Mutating a nanobody against a helix-turn-helix regulator

The target is a helix-turn-helix transcriptional regulator from Sutcliffiella, possibly just one domain of it.

Target sequence: MPIKGFTCNLRLMFAEEKMKSPNFTQGKFAKRIGLSTTALSALVTERSLPSFEVAYSIAKELNRPIERIWVKFDDRVEVKESDRV

Starting nanobody, numbered sequentially and not by an antibody scheme: DVQLVESGGGLVHPGGSLRLSCAASGRNIDNYIMGWFRQAPGKDREFVAAIDMRDGRTYYADSVQGRFTISRDNDKNSVYLQMNSLKPEDTAVYYCAAEDPEDEDGEVDYKLYWGRGTQVTVSS

Computed backbone of the complex, before any changes:
Amino acid sequence: MPIKGFTCNLRLMFAEEKMKSPNFTQGKFAKRIGLSTTALSALVTERSLPSFEVAYSIAKELNRPIERIWVKFDDRVEVKESDRV
Amino acid sequence: DVQLVESGGGLVHPGGSLRLSCAASGRNIDNYIMGWFRQAPGKDREFVAAIDMRDGRTYYADSVQGRFTISRDNDKNSVYLQMNSLKPEDTAVYYCAAEDPEDEDGEVDYKLYWGRGTQVTVSS
């Protein structure tokens, strides 16, 4: 299912983490929060959105607000009134 | 491998502007994540901005949001940092960084490249 209205900054944030701490890897991050590497990869590549619990865990581990990680992609696309015949 | 060369640093008064450039050579960077970090003397390296070269998505540190703009030119294998409304606290050595994202699911371990840095000094 395409991610509706959200972009995910995890790819950029993990790059930032690696640049700050050369021992950082995405796999180690997944293990620290109890998430499979496959599940985390799906979030990073925007193939899925997280549950609230997973989003909270990621945000806490990165010390970043959830809304800085998953950002509304484009608020200009609104529900059209014409679709409500 | 990838070599990164920063340029455009200098001395500027508060409120001024500078544009940094980072030219990559050795490999095409069209699928890389490129970024800028800065380090003031005696402080840890601080994230400034990043851009995904594939689609142009950007991310900024809170301290520079609205004042700095990262941009890309894939044809020139380059990224830029436009720095406006400069403040004394922006004084630092600015480093370009490049990350070659590994495309394997799971145990991803990024390959990271750094430039040697360019000095930015904001002083009366």

All structures and changes in binding described here are predictions, not measurements.

Round 1 makes E104D in the binder's CDR3, where Glu104 has no steady contact with the target. Predicted binding is essentially unchanged, and the starting design is kept. The shorter Asp104 only grazes the target's Gln26 and Ser41, while the binder's Arg54 and Glu99 stop resting against Arg11 and Ala15, respectively. Shortening an acid that was hardly engaged apparently matters little.

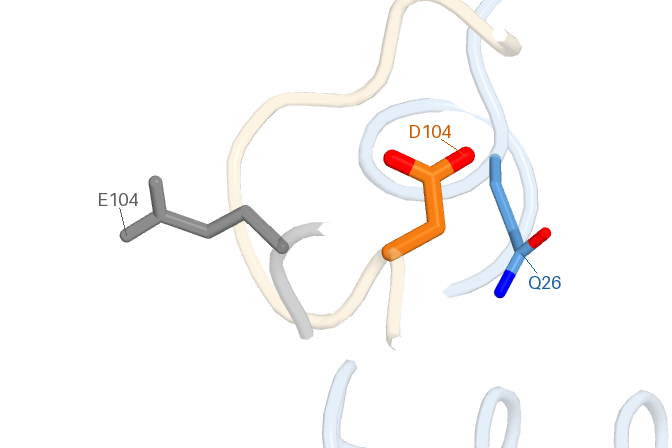
E104D beside the target's Gln26, with the old side chain in gray, the new one in orange and target residues in blue. In every panel, a dashed line is a polar contact in that particular model; only those that persist from model to model count as bonds in the text.

Round 2 tries I33V+R54T+L112K. Ile33 in CDR1 lies against the target's helical residues Arg11, Leu12 and Ala15. Arg54 in CDR2 touches Arg11 despite their like charges, and Leu112 in CDR3 meets Lys18 and Met19. The variant ranks worse and is dropped. It has no reliably modelled position on the target, so we cannot read its contacts or blame any one mutation.

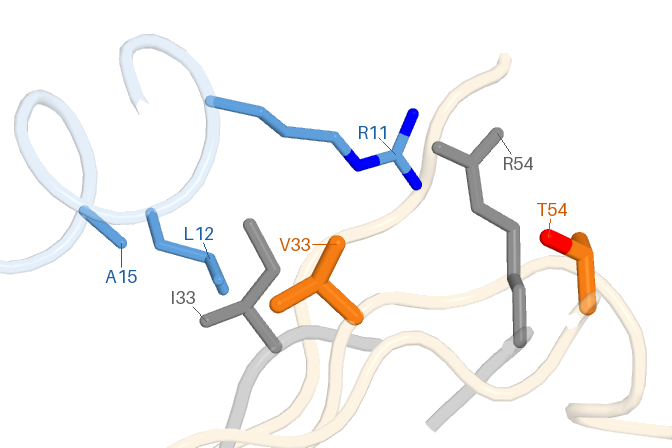
I33V and R54T, with the target's Arg11, Leu12 and Ala15.

In round 3 the mutations are N31Y+R54Y+R57N. Asn31 in CDR1 hydrogen bonds through its backbone to the target's Arg11, Arg54 sits against that same arginine, and Arg57 in CDR2 forms a salt bridge with Glu46 in a target loop. This set is predicted to be damaging and is not kept. Its placement is uncertain. Losing the salt bridge may contribute, since asparagine has no charge to offer Glu46.

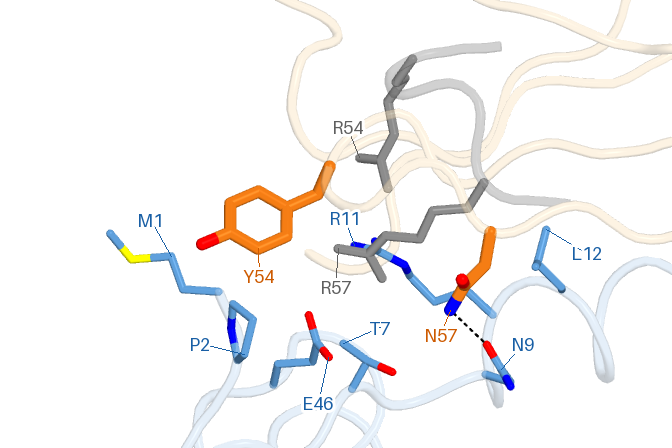
R57N and R54Y, with target residues including Arg11, Leu12 and Glu46.

Round 4 combines D52G+T58R+Y59V+V108A. In CDR2, Asp52 makes a salt bridge with the target's Arg11, Thr58 brushes Leu12, and Tyr59 covers Leu12 and Met13. Val108 in CDR3 touches Gln26. Predicted binding is reduced, so the starting design stands. No dependable complex emerges. Glycine cannot pair with Arg11 and valine has much less reach than tyrosine, but neither possible cause is tested alone.

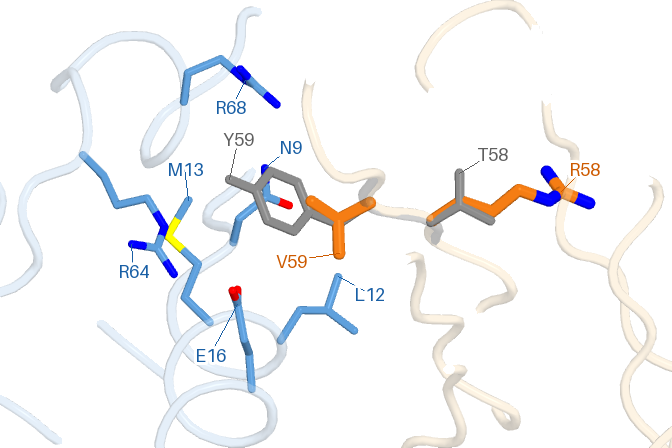
Y59V and T58R laid onto the earlier design's pose, near the target's Leu12, Met13 and Glu16.

Round 5 introduces I33M+A50F+R57F+E99M. Ile33 contacts the target's Arg11, Leu12 and Ala15, Ala50 in CDR2 just reaches Leu12, Arg57 pairs with Glu46, and Glu99 in CDR3 rests on Ala15. The variant is predicted to bind worse and is set aside. With its docking unresolved, we can only suspect crowding near Leu12 or the loss of a partner for Glu46.

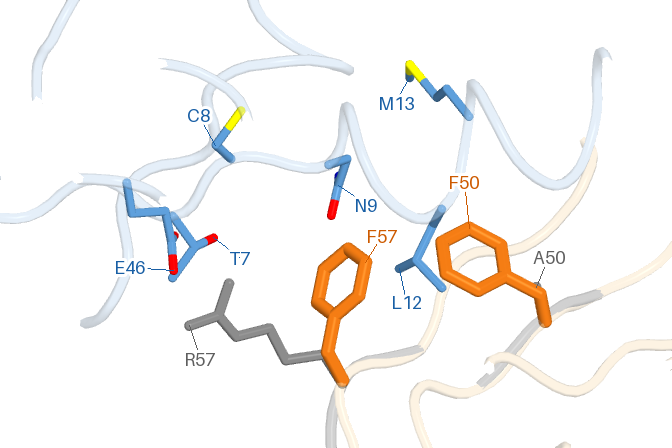
R57F and A50F laid onto the earlier design's pose, near the target's Leu12, Met13 and Glu46.

Round 6 makes I33V+Y59L+D103L. Ile33 and Tyr59 share the target's Leu12, the first also touching Arg11 and Ala15 and the second Met13. Asp103 in CDR3 has no lasting contact. Predicted binding is greatly improved, and this becomes the best design so far.

The binder shifts on the target. Val33 keeps Leu12 and Ala15, Leu59 keeps Leu12 and Met13, and the backbone of Leu103 hydrogen bonds to Lys18. The binder's Glu102 gains a salt bridge with Arg11, Asp52 reaches Leu12 and Arg57 reaches Thr7, while Tyr110 loosens from Lys18. Smaller nonpolar side chains may let the binder settle better against the helix, though the three mutations share the credit.

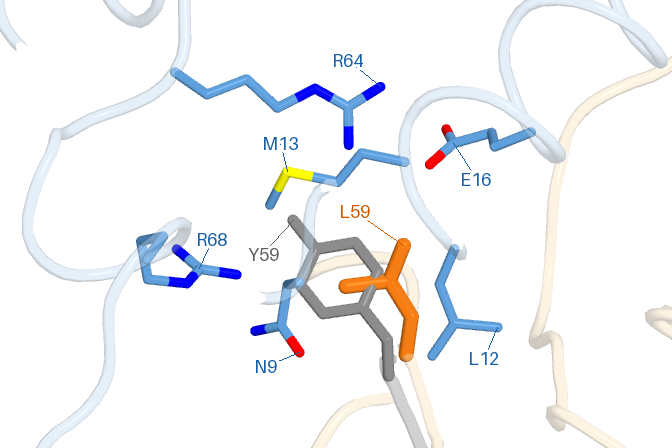
Y59L, with target residues including Leu12, Met13 and Glu16.

Round 7 tests D52K alone. Asp52 lies against the target's Arg11 and Leu12 and forms a salt bridge with the arginine. The mutation is predicted to be strongly deleterious and is discarded. The binder moves, and Lys52 pairs with Glu46 instead. Salt bridges appear from the binder's Glu99 to Arg11 and Asp109 to Lys18, but Asn31 loses its bond to Arg11, Val33 leaves Ala15 and the framework's Phe37 leaves Lys20. Replacing attraction to Arg11 with repulsion probably unseats the binder, and the new pairs do not compensate.

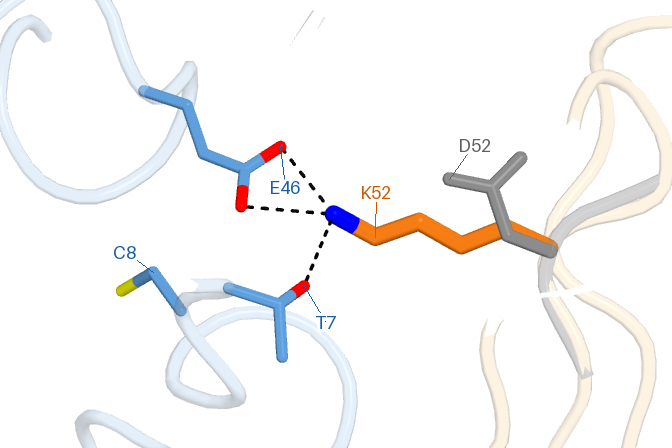
D52K, with the old binder laid onto the new pose, near the target's Thr7, Cys8 and Glu46.

Round 8 changes CDR3 with A97R+A98S+Y110E+L112I. Ala97 and Leu112 sit against the target's Met19, Ala98 skims it, and Tyr110 lightly contacts Lys18. The variant ranks far worse than the best design so far and is dropped. The prediction does not settle on a binding arrangement. One possibility is that a long, charged arginine fits poorly where alanine met the nonpolar methionine.

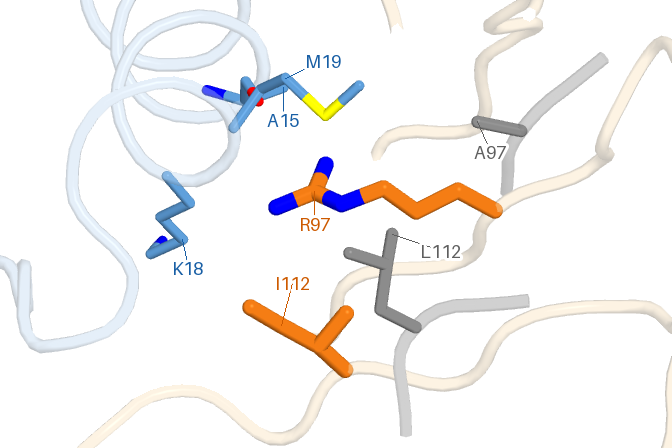
A97R and L112I, with the target's Ala15, Lys18 and Met19.

Round 9 also works on CDR3, with A97Q+D105L+Y110L. Ala97 touches the target's Met19, while Asp105 and Tyr110 make only glancing contact with Pro22 and Lys18, respectively. Predicted binding is sharply reduced, and nothing is kept. Again the complex is uncertain. Position 97 may need to stay small, but rounds 8 and 9 both replace Tyr110 too, so the explanations cannot be separated.

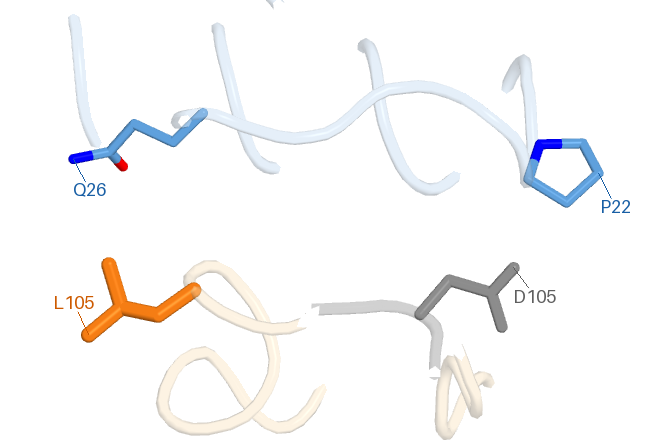
D105L laid onto the earlier design's pose, beside the target's Pro22 and Gln26.

Round 10 brings R57K+L59F+D105F. Arg57 lies along the target's Thr7 and pairs with Glu46, Leu59 covers Leu12 and Met13, and Asp105 grazes Pro22. The combination is predicted to be highly damaging and is rejected. There is no trustworthy structure to explain why. Lysine preserves the charge at 57, so the cause could be its different geometry or either new aromatic ring.

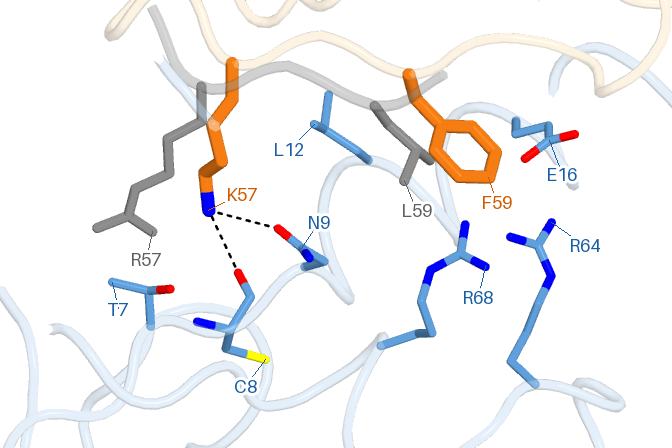
R57K and L59F, with target residues including Thr7, Leu12 and Glu16.

Round 11 makes the single mutation E99N. The binder's Glu99 now lies against the target's Ala15, Lys18 and Met19. The change is predicted to be beneficial and is carried forward. Asn99 stays against Ala15 and Lys18 and adds a hydrogen bond to the Ala15 backbone. The binder's Pro101 gains contact with Phe14 and Ala15, and Val33 with Arg11, although Leu103 loses its bond to Lys18 and Glu104 lets go of Gln26. An amide can donate a hydrogen bond to a backbone carbonyl, which a carboxylate cannot, and this likely suits the largely nonpolar patch.

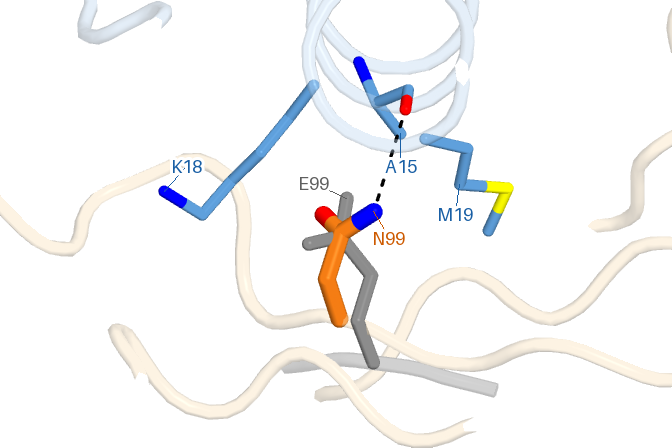
E99N, with the target's Ala15, Lys18 and Met19.

Round 12 adds Y32M+E102N+E104D+L112K. Tyr32 in CDR1 brushes the target's Arg11, and Glu102 forms a salt bridge with it. Glu104 hydrogen bonds to Thr25 and the Gly27 backbone, and Leu112 touches Met19 and Pro22. The variant is predicted to bind better and becomes the best design so far.

Met32 remains marginal, Asn102 hydrogen bonds to Arg11, and Asp104 keeps the bond to Gly27. Lys112 still lies on Met19 and now bonds to the backbones of Lys18 and Ser21. The binder's Asn99 reaches Met19, Asp105 meets Thr25, and the Asp100 backbone bonds to Lys18. Lysine plausibly helps by pairing a nonpolar stem with a tip that binds carbonyls at the helix end, but it is not isolated here. Like I33V, it belonged to the lower-ranked set of round 2, so context appears to matter.

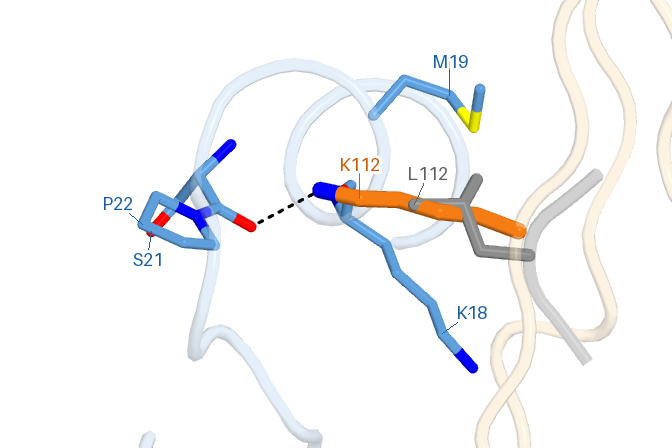
L112K, with the target's Lys18, Met19, Ser21 and Pro22.

Round 13 tests V108P, at a CDR3 position that no longer holds a steady contact. It is predicted to be neutral and is not adopted. Pro108 also stays clear of the target, which probably explains the indifference. The binder's Phe37 gains contact with Glu16, to no evident benefit.

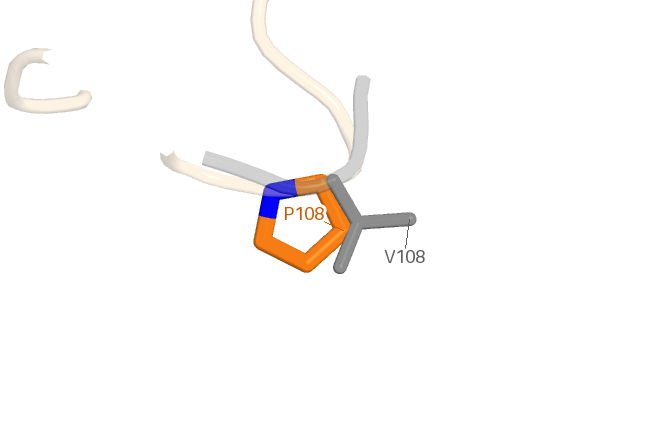
V108P, with no target residue close enough to be drawn.

Round 14 tries R54T+D55N+V108P. Arg54 still sits against the target's like-charged Arg11, while Asp55 in CDR2 and Val108 are not engaged. The variant ranks about the same, leaving the best design so far in place. Thr54 only skims Arg11, and the other two remain free. Relief from repulsion may be offset by lost contact.

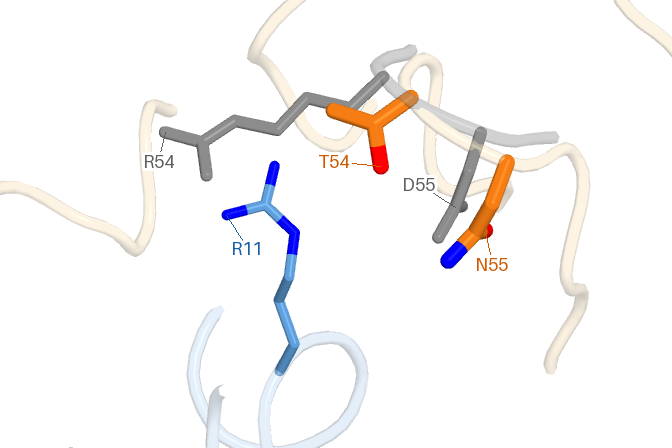
R54T and D55N, with the target's Arg11.

Round 15 makes N28S+R54T+V108P. Asn28 in CDR1 and Val108 lack steady partners, and Arg54 leans on the target's Arg11. The set is predicted to be tolerated, without gain, and is not retained. Ser28 and Pro108 make no lasting contact, and Thr54 again hardly reaches Arg11. Arginine thus seems dispensable at 54 in this design.

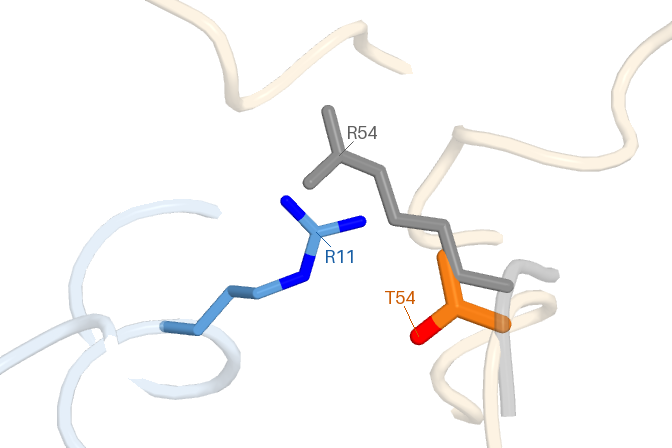
R54T beside the target's Arg11.

Round 16 combines R57A+L59K+D104I+Y113R. Arg57 pairs with the target's Glu46, Leu59 covers Leu12 and Met13, Asp104 bonds to the Gly27 backbone, and Tyr113 in CDR3 grazes Met19. The variant is predicted to bind far worse and is dropped. It docks differently, with Lys59 forming a salt bridge to Glu16 but approaching the like-charged Arg64. Ala57 just brushes Leu12, and Ile104 and Arg113 find no steady partner. One new charge pair probably cannot replace the lost polar bonds and nonpolar cover.

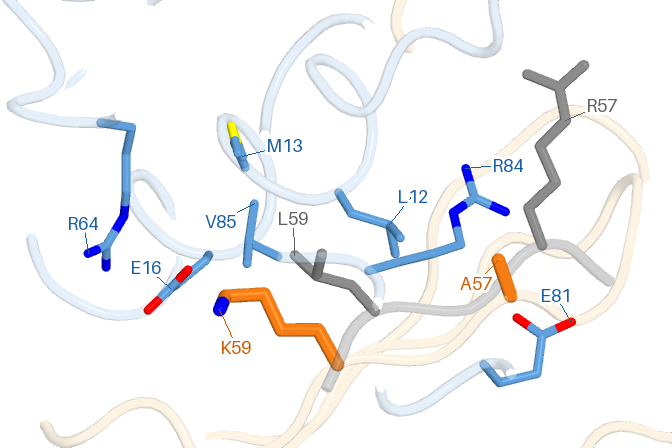
L59K and R57A, with target residues including Leu12, Met13, Glu16 and Arg64.

The best design overall comes from round 12 and carries Y32M+I33V+Y59L+E99N+E102N+D103L+E104D+L112K. It ranks far better than the start, and its interface is predicted with confidence.

Final sequence: DVQLVESGGGLVHPGGSLRLSCAASGRNIDNMVMGWFRQAPGKDREFVAAIDMRDGRTLYADSVQGRFTISRDNDKNSVYLQMNSLKPEDTAVYYCAANDPNLDDGEVDYKKYWGRGTQVTVSS

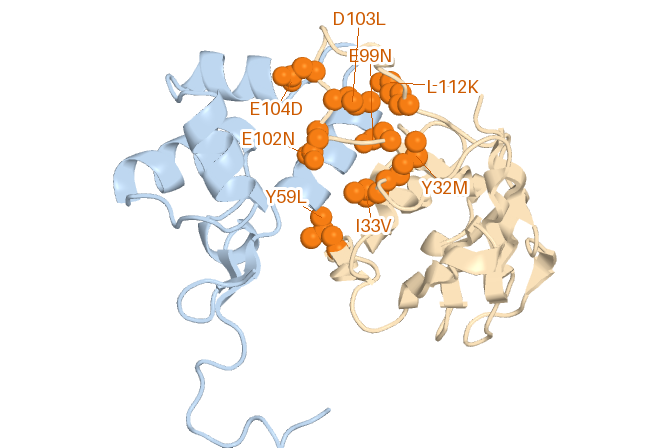
The whole final complex, with the target in pale blue, the binder in pale orange and side chains that differ from the start as orange spheres.

The predictions favor a binder that follows the target's helix from Arg11 to Lys20. Arg11 wants acidic and polar partners, supplied by Asp52, Asp100 and Asn102. Leu12, Met13 and Ala15 are covered by modest nonpolar side chains, Val33 and Leu59. Met19 is enclosed by the small Ala97, the framework's Phe37 and Trp114, and the stem of Lys112. Hydrogen bonds to the target's backbone are also favored, from Asn99 to Ala15, which has single-mutation support, and from Lys112 to Lys18 and Ser21. Farther out, the binder's Arg57 and Asp62 pair with Glu46 and Arg68, and Asp104 bonds to Gly27.

The clearest thing to avoid is a positive charge at binder position 52. Replacing Arg57, enlarging Ala97, or exchanging Leu59 for an aromatic or charged residue also appears unfavorable, though each is seen only in combination. The mutations tried at 28, 54, 55 and 108 make little predicted difference to the best design.